# A nanobody variant series against a ParB/Sulfiredoxin domain-containing protein

The nanobody covered a mixed surface of helices, loops and a short stretch of strand on its target, a ParB/Sulfiredoxin domain-containing protein from Actinomycetes. The patch combined tyrosines and aliphatic side chains with exposed backbone, histidines, an arginine and several acidic residues. Nothing was tested at the bench: all structures and changes in binding were model predictions.

Target sequence: MTVNWLDKPEDHDYQAATDYLTLVGEVDVVKRTVKALRNATLEYRKAKDILRAAHLDMLPKTNAHVARDLAKIAKDKSLSPILLVRGDARIGARLEIADGYHRVCASYLTDENTDIPCHLVSWA

Starting nanobody: EVQLVESGGGLVQPGRSLTLSCAASGFTISKYPMGWYRQAPGKQRELVAAIRTGSRNYADSVKGRFTISRDNAKNSIYLQMNSLRPEDTALYYCAAFSKQDDEKYWGQGTQVTVSS

Backbone model:
Amino acid sequence: MTVNWLDKPEDHDYQAATDYLTLVGEVDVVKRTVKALRNATLEYRKAKDILRAAHLDMLPKTNAHVARDLAKIAKDKSLSPILLVRGDARIGARLEIADGYHRVCASYLTDENTDIPCHLVSWA
Amino acid sequence: EVQLVESGGGLVQPGRSLTLSCAASGFTISKYPMGWYRQAPGKQRELVAAIRTGSRNYADSVKGRFTISRDNAKNSIYLQMNSLRPEDTALYYCAAFSKQDDEKYWGQGTQVTVSS
């Protein structure tokens, strides 16, 4: 079974990213960073690399959001690409999964070797 | 069950200081991003300060005046509010964010009123 992906994130993904990023970055910086995410091109990353850099656990299929994404995959529906903000090892800042944590987990549980499409930018 | 209980609100004069506390139960705070939000009458609830292991973040309007801190042994976060202004008047909420559940958990709020 393979995971299908949209060519670009949906508009509501960027709002979700904004809501999350304001927990870890200043509002004006977050606005500029999300604008950069909208303008980014696709890159590809493995689920374990994303999760390790973000210091996040692989969630099981019993997680309700992961289960919802797995059901989409089983119905051959497409998932939105992942929105990522680069960390900074100099100050101990982790990679941020601005949107798509559960999609990363569902993708891994389907095929751990999937090249996951993402928009990856630096903090602006 | 997850509970967040704020305390320390009150009426204070401009220029004075106040410390808010938020005691958490039902989860370990060190594992979650936490923050203080505030809502003034007629305005949207806004993030004031957030804390996570390795980082702190502040709204521009409070930077340099407010300090968020965490005491893992007491399972609590705090907001030290210095040089208070009338525009800081609001209901202040403690929140914890579960990235796993994609959910915020809220306290009931504590009122801060800055007035002569």
């Amino acid at each position: 079974m393979t995971v299908n992906w949209l060519d670009k994130p949906e508009d509501h993904d960027y709002q979700a990213a904004t809501d999350y990023l304001t927990l870890v970055g200043e509002v004006d910086v977050v606005k500029r960073t999300v604008k950069a995410l909208r303008n980014a091109t696709l890159e590809y990353r493995k689920a374990k690399d994303i999760l390790r850099a973000a210091h996040l656990d692989m969630l099981p299929k019993t997680n309700a959001h992961v289960a919802r994404d797995l059901a989409k995959i089983a119905k051959d529906k497409s998932l939105s690409p992942i929105l990522l903000v680069r960390g900074d090892a100099r100050i101990g800042a982790r990679l941020e999964i601005a949107d798509g944590y559960h999609r990363v987990c569902a993708s891994y549980l389907t095929d751990e070797n999937t090249d996951i499409p993402c928009h990856l930018v630096s903090w602006a | 069950e997850v509970q967040l209980v704020e305390s320390g609100g009150g009426l204070v004069q401009p220029g004075r200081s106040l410390t808010l506390s938020c005691a958490a139960s039902g989860f370990t705070i060190s594992k979650y991003p936490m923050g203080w939000y505030r809502q003034a009458p007629g305005k949207q609830r806004e993030l004031v300060a957030a804390i996570r292991t390795g980082s702190r973040n502040y709204a521009d309007s409070v930077k340099g005046r407010f300090t968020i801190s965490r005491d893992n042994a007491k399972n609590s976060i705090y907001l030290q509010m210095n040089s208070l202004r009338p525009e800081d008047t609001a209901l202040y909420y403690c929140a914890a964010f579960s990235k796993q559940d994609d959910e915020k958990y809220w306290g009931q709020g504590t009122q801060v009123t800055v007035s002569s």

Residues were numbered sequentially along each chain, not by an antibody scheme. Every edit was made in the binder, and each round was built on and compared with the best design so far.

## Round 1: R52N+Q100Y

R52N+Q100Y altered two binding loops. In CDR2, binder Arg52 had hydrogen-bonded to target Tyr20, formed a salt bridge with Glu96 and rested against the like-charged Arg94. In CDR3, Gln100 had touched target Leu59 while its backbone bonded to Asn63 and His102.

Computed binding went down sharply, and the starting design was kept. The variant could not be placed reliably on the target. Losing the salt bridge may have contributed, but the two edits could not be separated.

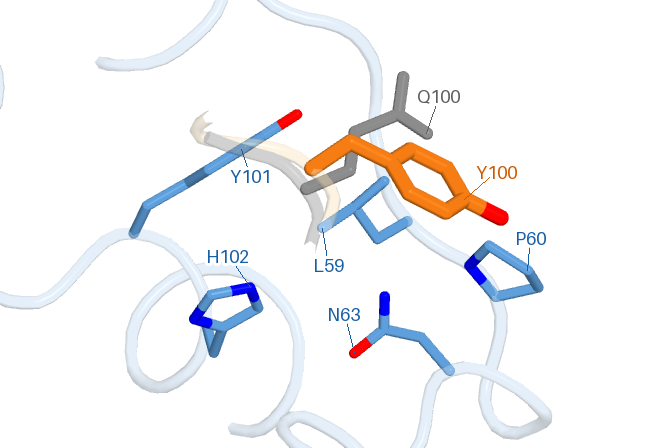
Q100Y is shown near target Leu59, Asn63 and His102, with the old side chain in gray, the new one in orange and target residues in blue. In every panel, a dashed line is a polar contact in that particular model; some don't hold up in repeat predictions, and the text doesn't count them.

## Round 2: R52K+K99Q

R52K+K99Q replaced the arginine paired with target Glu96, along with CDR3 Lys99. That lysine had lain against target Tyr20, Leu56, Ile97 and Tyr101 and hydrogen-bonded to the Ile97 backbone.

The pair underperformed in silico and was dropped. Lys52 retained the hydrogen bond and salt bridge, while Gln99 kept the bond to target Ile97 but no longer packed against it. Either arginine's broad guanidinium group or the charge at position 99 may have mattered.

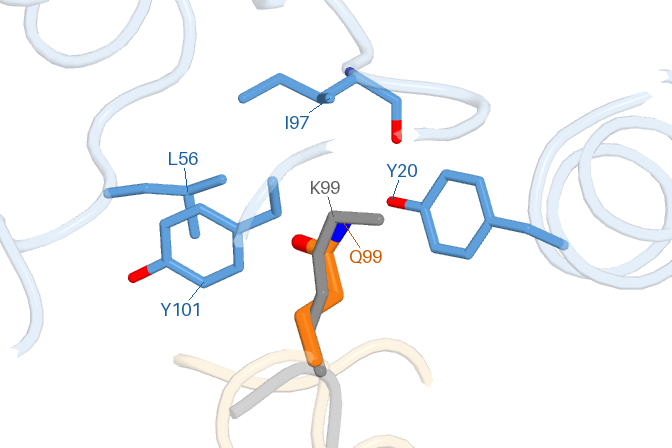
K99Q is shown among target Tyr20, Leu56, Ile97 and Tyr101.

## Round 3: F97L

F97L exchanged an aromatic ring in CDR3 for an aliphatic side chain. Binder Phe97 had rested on the target's helical residues Tyr20 and Leu23.

The variant was far inferior by the score and was not kept. No dependable binding geometry emerged. Leucine is also hydrophobic, so the ring's size or flat face probably mattered.

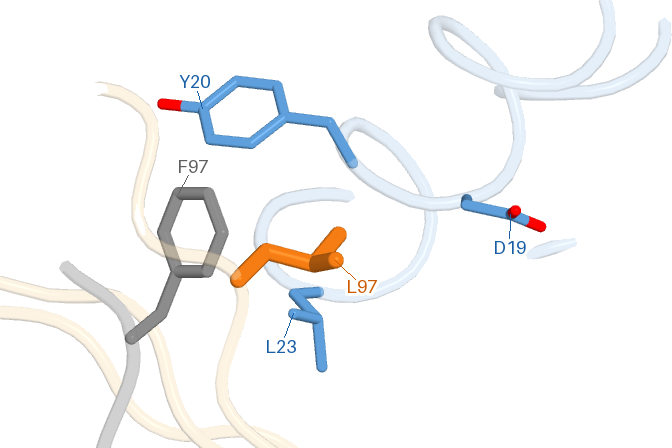
F97L appears beside target Asp19, Tyr20 and Leu23.

## Round 4: R52L

R52L put a nonpolar residue where binder Arg52 had engaged target Tyr20, Arg94 and Glu96.

Computed binding went down, so arginine stayed. Leu52 touched only target Val24. It could form neither the hydrogen bond nor the salt bridge, and hydrophobic packing apparently did not repay their loss.

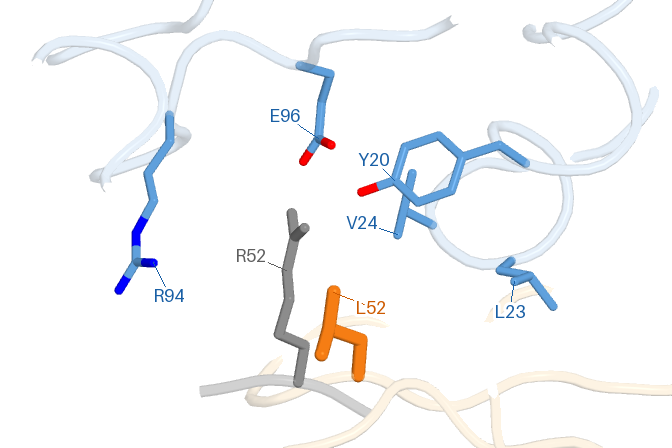
R52L is drawn with target Tyr20, Val24, Arg94 and Glu96.

## Round 5: K104V

K104V changed a CDR3 lysine that had made no persistent contact with the target.

The edit underperformed badly in silico and was discarded. The nanobody's placement became uncertain, and the contacts offered no explanation. An indirect effect on the shape of CDR3 was one possibility.

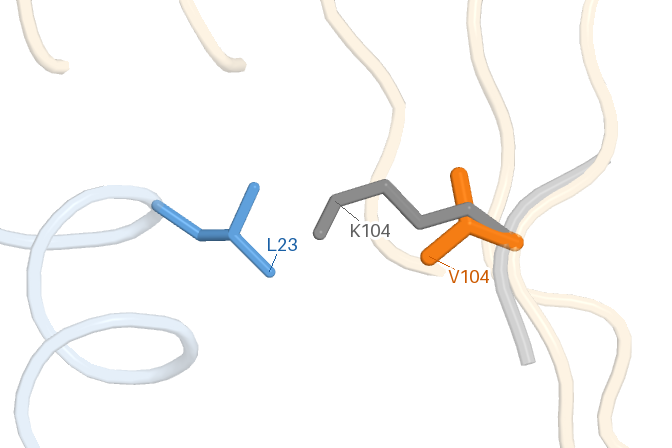
K104V is shown near target Leu23, with the variant superimposed on the earlier design's pose.

## Round 6: F97I+K99M

F97I+K99M replaced both the binder ring lying on target Tyr20 and Leu23 and the lysine bonded to the target's Ile97 backbone.

Computed binding fell steeply, and neither edit was retained. No trustworthy complex was predicted. Isoleucine lacks a ring and methionine lacks a side-chain hydrogen-bond donor, so either could have been responsible.

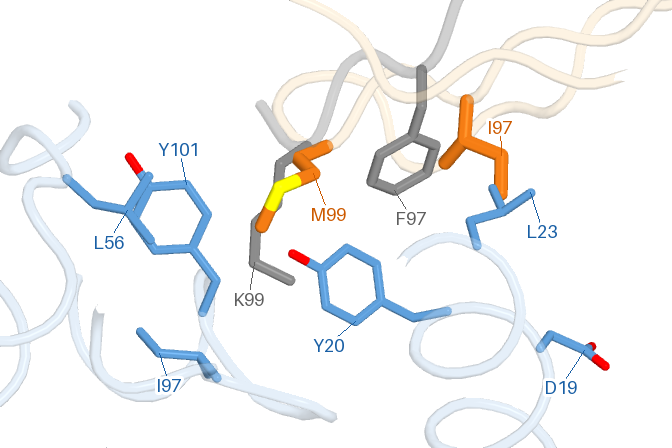
F97I+K99M is shown against target Tyr20, Leu23, Leu56, Ile97 and Tyr101.

## Round 7: K99G

K99G removed the binder side chain that had reached past target Tyr20, Leu56 and Tyr101 to Ile97.

By the score, glycine was much inferior, and lysine remained. The model found no convincing arrangement of the two proteins. Lysine likely supplied both packing along its hydrocarbon stem and a hydrogen bond at its tip, and glycine may also have loosened the loop.

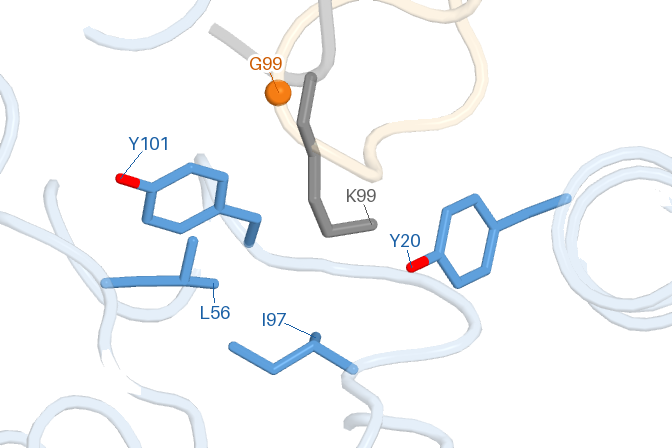
K99G is drawn with target Tyr20, Leu56, Ile97 and Tyr101.

## Round 8: F97V

F97V placed a small, branched residue where binder Phe97 had covered target Tyr20 and Leu23.

A large drop in computed binding left the starting design in place. The new contacts could not be assigned with confidence. Together with F97L, this suggested that smaller aliphatic groups could not cover the helix as the ring did.

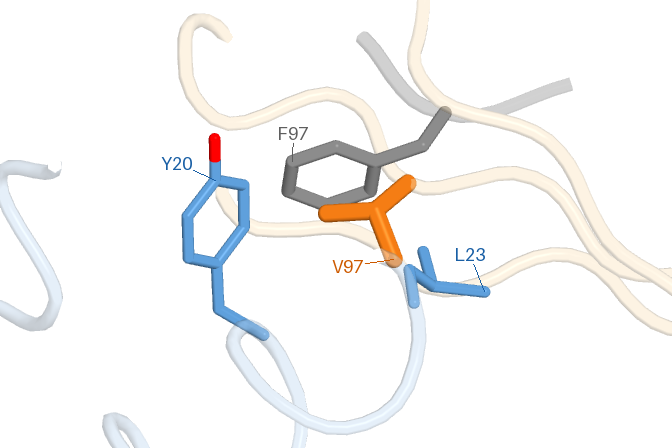
F97V appears next to target Tyr20 and Leu23.

## Round 9: N57Q

N57Q lengthened a CDR2 amide by one carbon. Binder Asn57 had hydrogen-bonded to the backbone of target Thr22, Gly25 and Glu26 and sat against Gly25.

Computed binding was essentially unchanged, and asparagine was kept. Gln57 bonded to the backbone of target Val24 and Glu26 and touched Val24 and Gly25. This exposed backbone seemed able to satisfy an amide of either length.

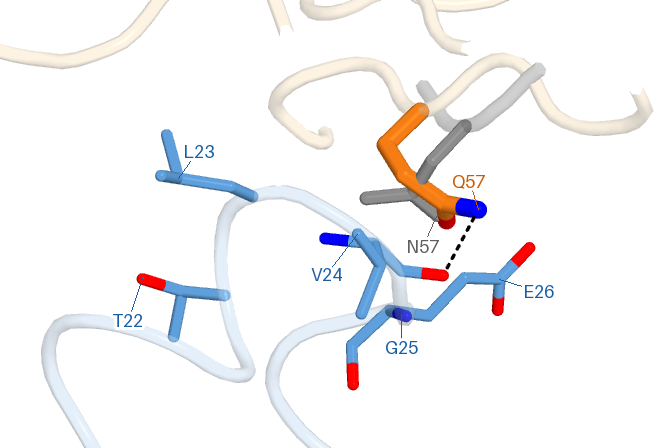
N57Q is shown along the target segment from Thr22 to Glu26.

## Round 10: T53D+D101E

T53D+D101E added an acid to CDR2 and lengthened one in CDR3. Binder Thr53 had only grazed target Arg94, and the backbone of binder Asp101 had bonded to target His65.

The pair outperformed the starting design in silico and became the best design so far. Asp53 formed a salt bridge with target Arg94, while Glu101 preserved the backbone bond. Binder Pro33 and Leu47 gained packing against target Leu23 and Thr22, respectively. An acid plausibly suited a spot where binder and target arginines lay close together, although this round isolated neither edit.

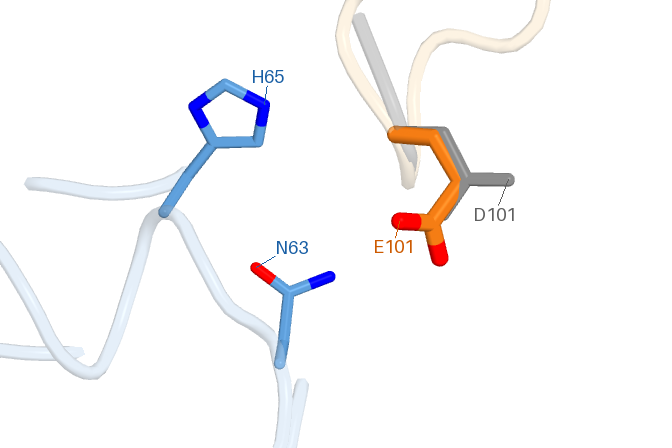
D101E is drawn beside target Asn63 and His65.

## Round 11: P33I

P33I changed the CDR1 proline that lay against target Leu23.

Computed binding went up, and the edit was carried forward with T53D+D101E. Ile33 touched the same leucine. Elsewhere, binder Lys63 gained packing against target Glu26, while binder Leu47, Arg52 and Lys99 lost some packing. The larger hydrophobic side chain may have fitted target Leu23 better, or removing proline may have relaxed the loop; the contacts did not settle this.

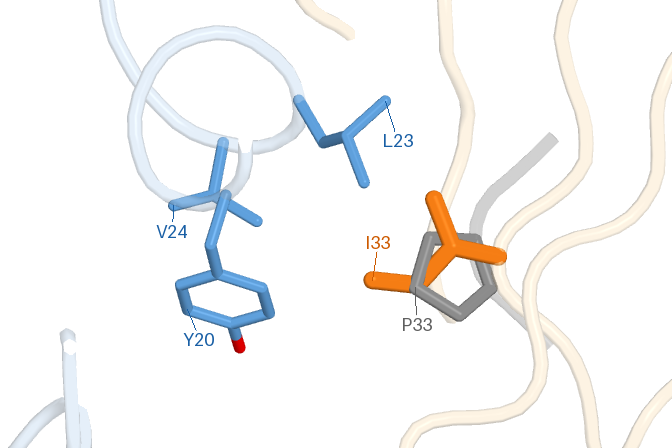
P33I is shown with target Tyr20, Leu23 and Val24.

## Round 12: Q100E

Q100E introduced a charge where binder Gln100 had touched target Leu59 and bonded through its backbone to Asn63 and His102.

The variant was about level by the score and was not adopted. Glu100 preserved those contacts, though it lay near the like-charged target Asp57. Its similar shape and unchanged backbone probably explained the tolerance.

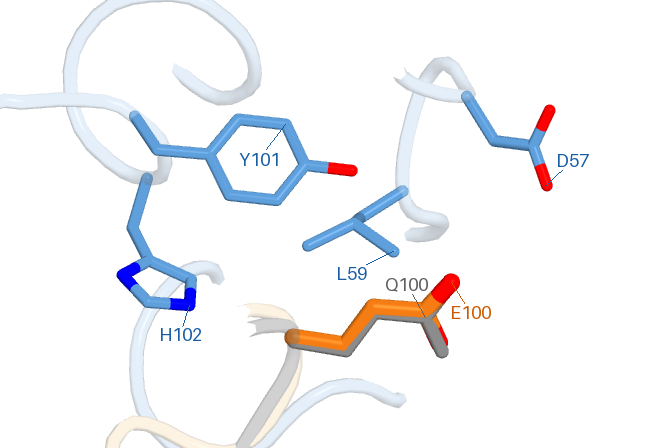
Q100E appears among target Asp57, Leu59, Tyr101 and His102.

## Round 13: E101D

E101D restored the shorter acid at a binder position whose backbone had bonded to target His65.

Computed binding held steady, and Glu101 stayed. Asp101 made the same bond, which did not involve the side chain. This pointed to T53D as the likelier source of the gain in round 10.

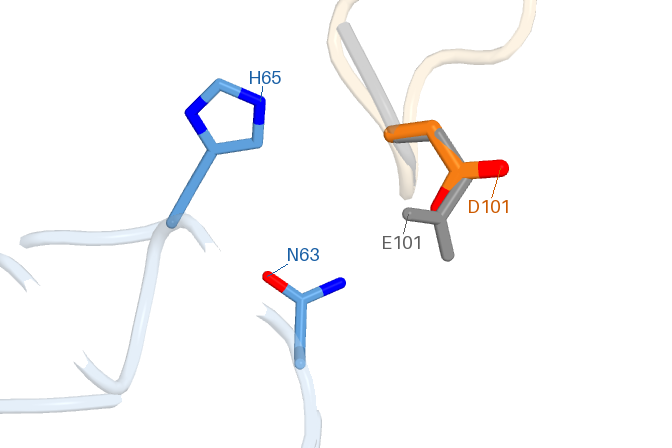
E101D is shown near target Asn63 and His65.

## Round 14: R52W+K99Y

R52W+K99Y swapped two basic binder residues for aromatics. Arg52 had engaged target Tyr20, Arg94 and Glu96, and Lys99 had contacted target Tyr20, Tyr101 and the Ile97 backbone.

This design underperformed by a wide margin in silico and was set aside. Trp52 touched only target Val24, whereas Tyr99 packed into the lysine's site and kept its hydrogen bond. Binder Ile33 shifted from target Leu23 to Val24, and binder Asn57 lost its bonds to target Thr22 and Gly25. The lost polar contacts and displaced neighbours were plausible causes.

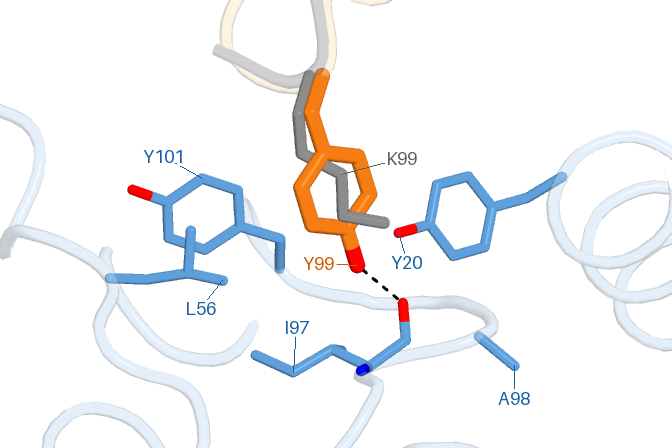
K99Y is drawn among target Tyr20, Leu56, Ile97, Ala98 and Tyr101.

## Round 15: N57Y

N57Y replaced the binder amide that had bonded to the backbone of target Thr22, Gly25 and Glu26.

Tyrosine was inferior by the score and was not kept. It still lay against target Val24 and Gly25 but bonded only to the Val24 backbone. Unlike glutamine, it lost the link to target Glu26, suggesting that a rigid ring followed this backbone less well.

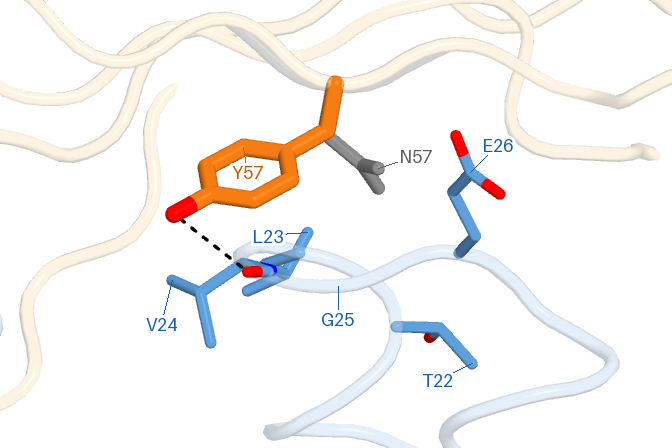
N57Y appears alongside target residues Thr22 to Glu26.

## Round 16: K99S+Q100F

K99S+Q100F altered adjacent CDR3 residues. Lys99 had reached target Tyr20, Tyr101 and Ile97, while Gln100 had contacted target Leu59, Asn63 and His102.

Computed binding went down greatly, and both edits were dropped. Phe100 kept the glutamine's contacts, but Ser99 made only a backbone bond to target His102. As with glycine, vacating the lysine's site was the likelier cause, though a cost from Phe100 was not excluded.

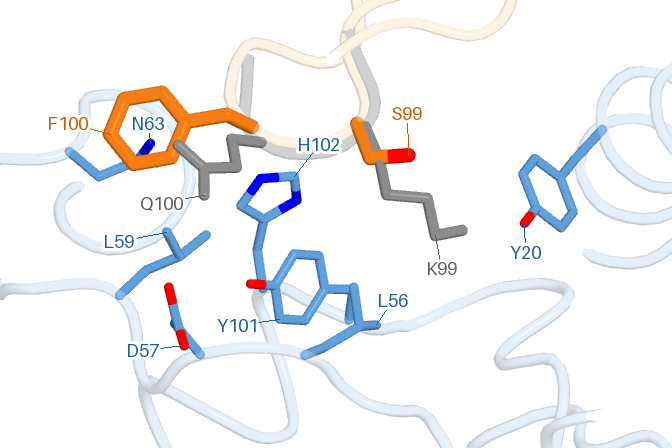
K99S+Q100F is shown with target Tyr20, Leu56, Leu59, Asn63, Tyr101 and His102.

## Round 17: Q100E+E101D

Q100E+E101D combined the edits of rounds 12 and 13. Binder Gln100 had contacted target Leu59, Asn63 and His102, and binder Glu101 had bonded to target His65.

The combination was superior by the score and became the best design so far. Both positions kept their contacts, Glu100 again lay near target Asp57, and binder Leu47 regained its packing against target Thr22. Neither edit had helped alone, and the contacts did not clearly explain their joint effect.

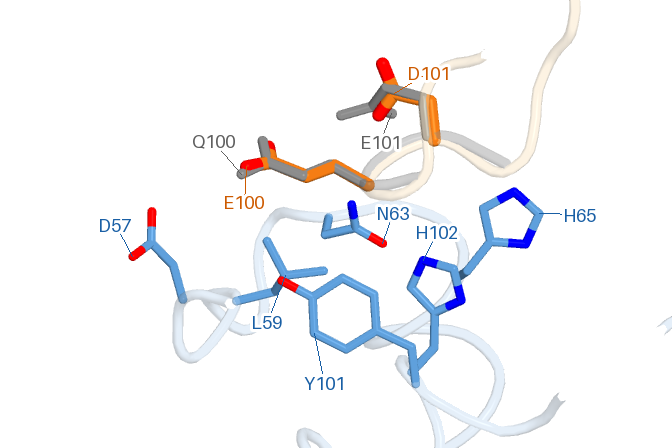
Q100E+E101D is drawn with target Asp57, Leu59, Asn63, His65 and His102.

## Round 18: R52Q+K99R

R52Q+K99R neutralized the binder arginine that had bonded to target Tyr20 and Glu96, and enlarged the basic residue lying against target Tyr20, Leu56 and Tyr101.

The variant underperformed severely in silico and was discarded. Gln52 merely touched target Arg94, whereas Arg99 reproduced the lysine's contacts. Binder contacts around target Thr22 and Leu23 also rearranged. Lost polar bonds at position 52 probably contributed, but the bulk of Arg99 may have done so too.

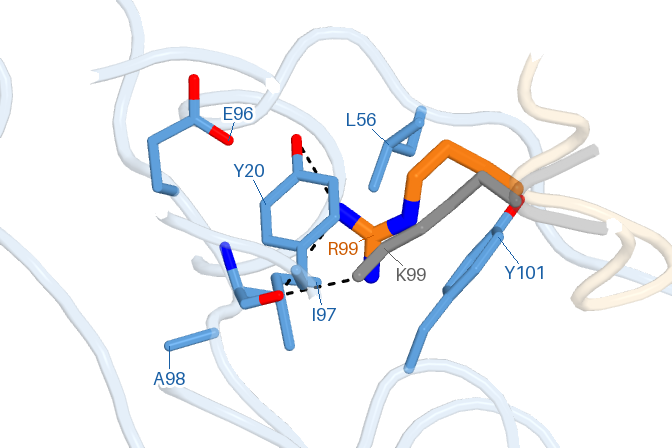
K99R appears among target Tyr20, Leu56, Glu96, Ile97 and Tyr101.

## The top-ranked design

The best design overall came from round 17 and differed from the start by P33I+T53D+Q100E, position 101 having returned to aspartate. It was far superior to the start by the score, and its interface was predicted with confidence.

Final nanobody: EVQLVESGGGLVQPGRSLTLSCAASGFTISKYIMGWYRQAPGKQRELVAAIRDGSRNYADSVKGRFTISRDNAKNSIYLQMNSLRPEDTALYYCAAFSKEDDEKYWGQGTQVTVSS

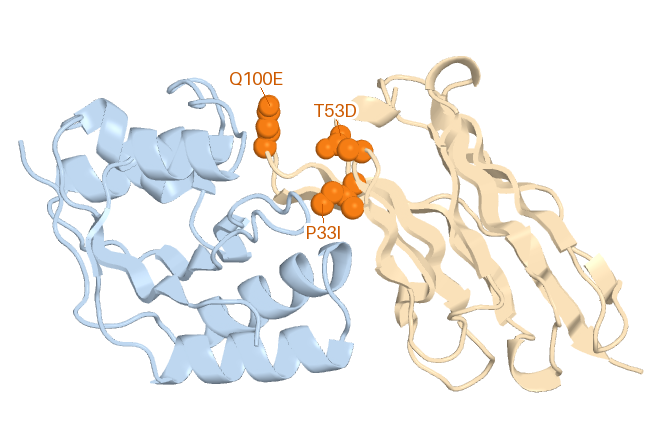
The whole final complex is shown with the target in pale blue, the binder in pale orange and the side chains that differ from the start as orange spheres.

## What the predictions favored

The predictions favored hydrophobic cover for the target helix bearing Tyr20 and Leu23: an aromatic ring at binder position 97 and isoleucine at 33, alongside Leu47 and Ala50. In CDR2 they favored complementary charges, with Arg52 facing target Glu96 and probably Asp53 facing target Arg94. An amide at binder position 57, either asparagine or glutamine, suited the target backbone around Gly25.

In CDR3, the preferred residue at 99 was lysine, long enough to lie against the target's tyrosines and bond to its Ile97 backbone. Binder positions 100 and 101 held target Asn63, His102 and His65 through backbone bonds and tolerated conservative edits, with Glu100 and Asp101 ranking best together.

The predictions argued against smaller aliphatic residues at binder position 97, very short ones at 99, tyrosine at 57 and giving up Arg52, although only leucine was tried there alone. They also disfavored valine in place of binder Lys104, so a residue without steady target contact was not necessarily free to change.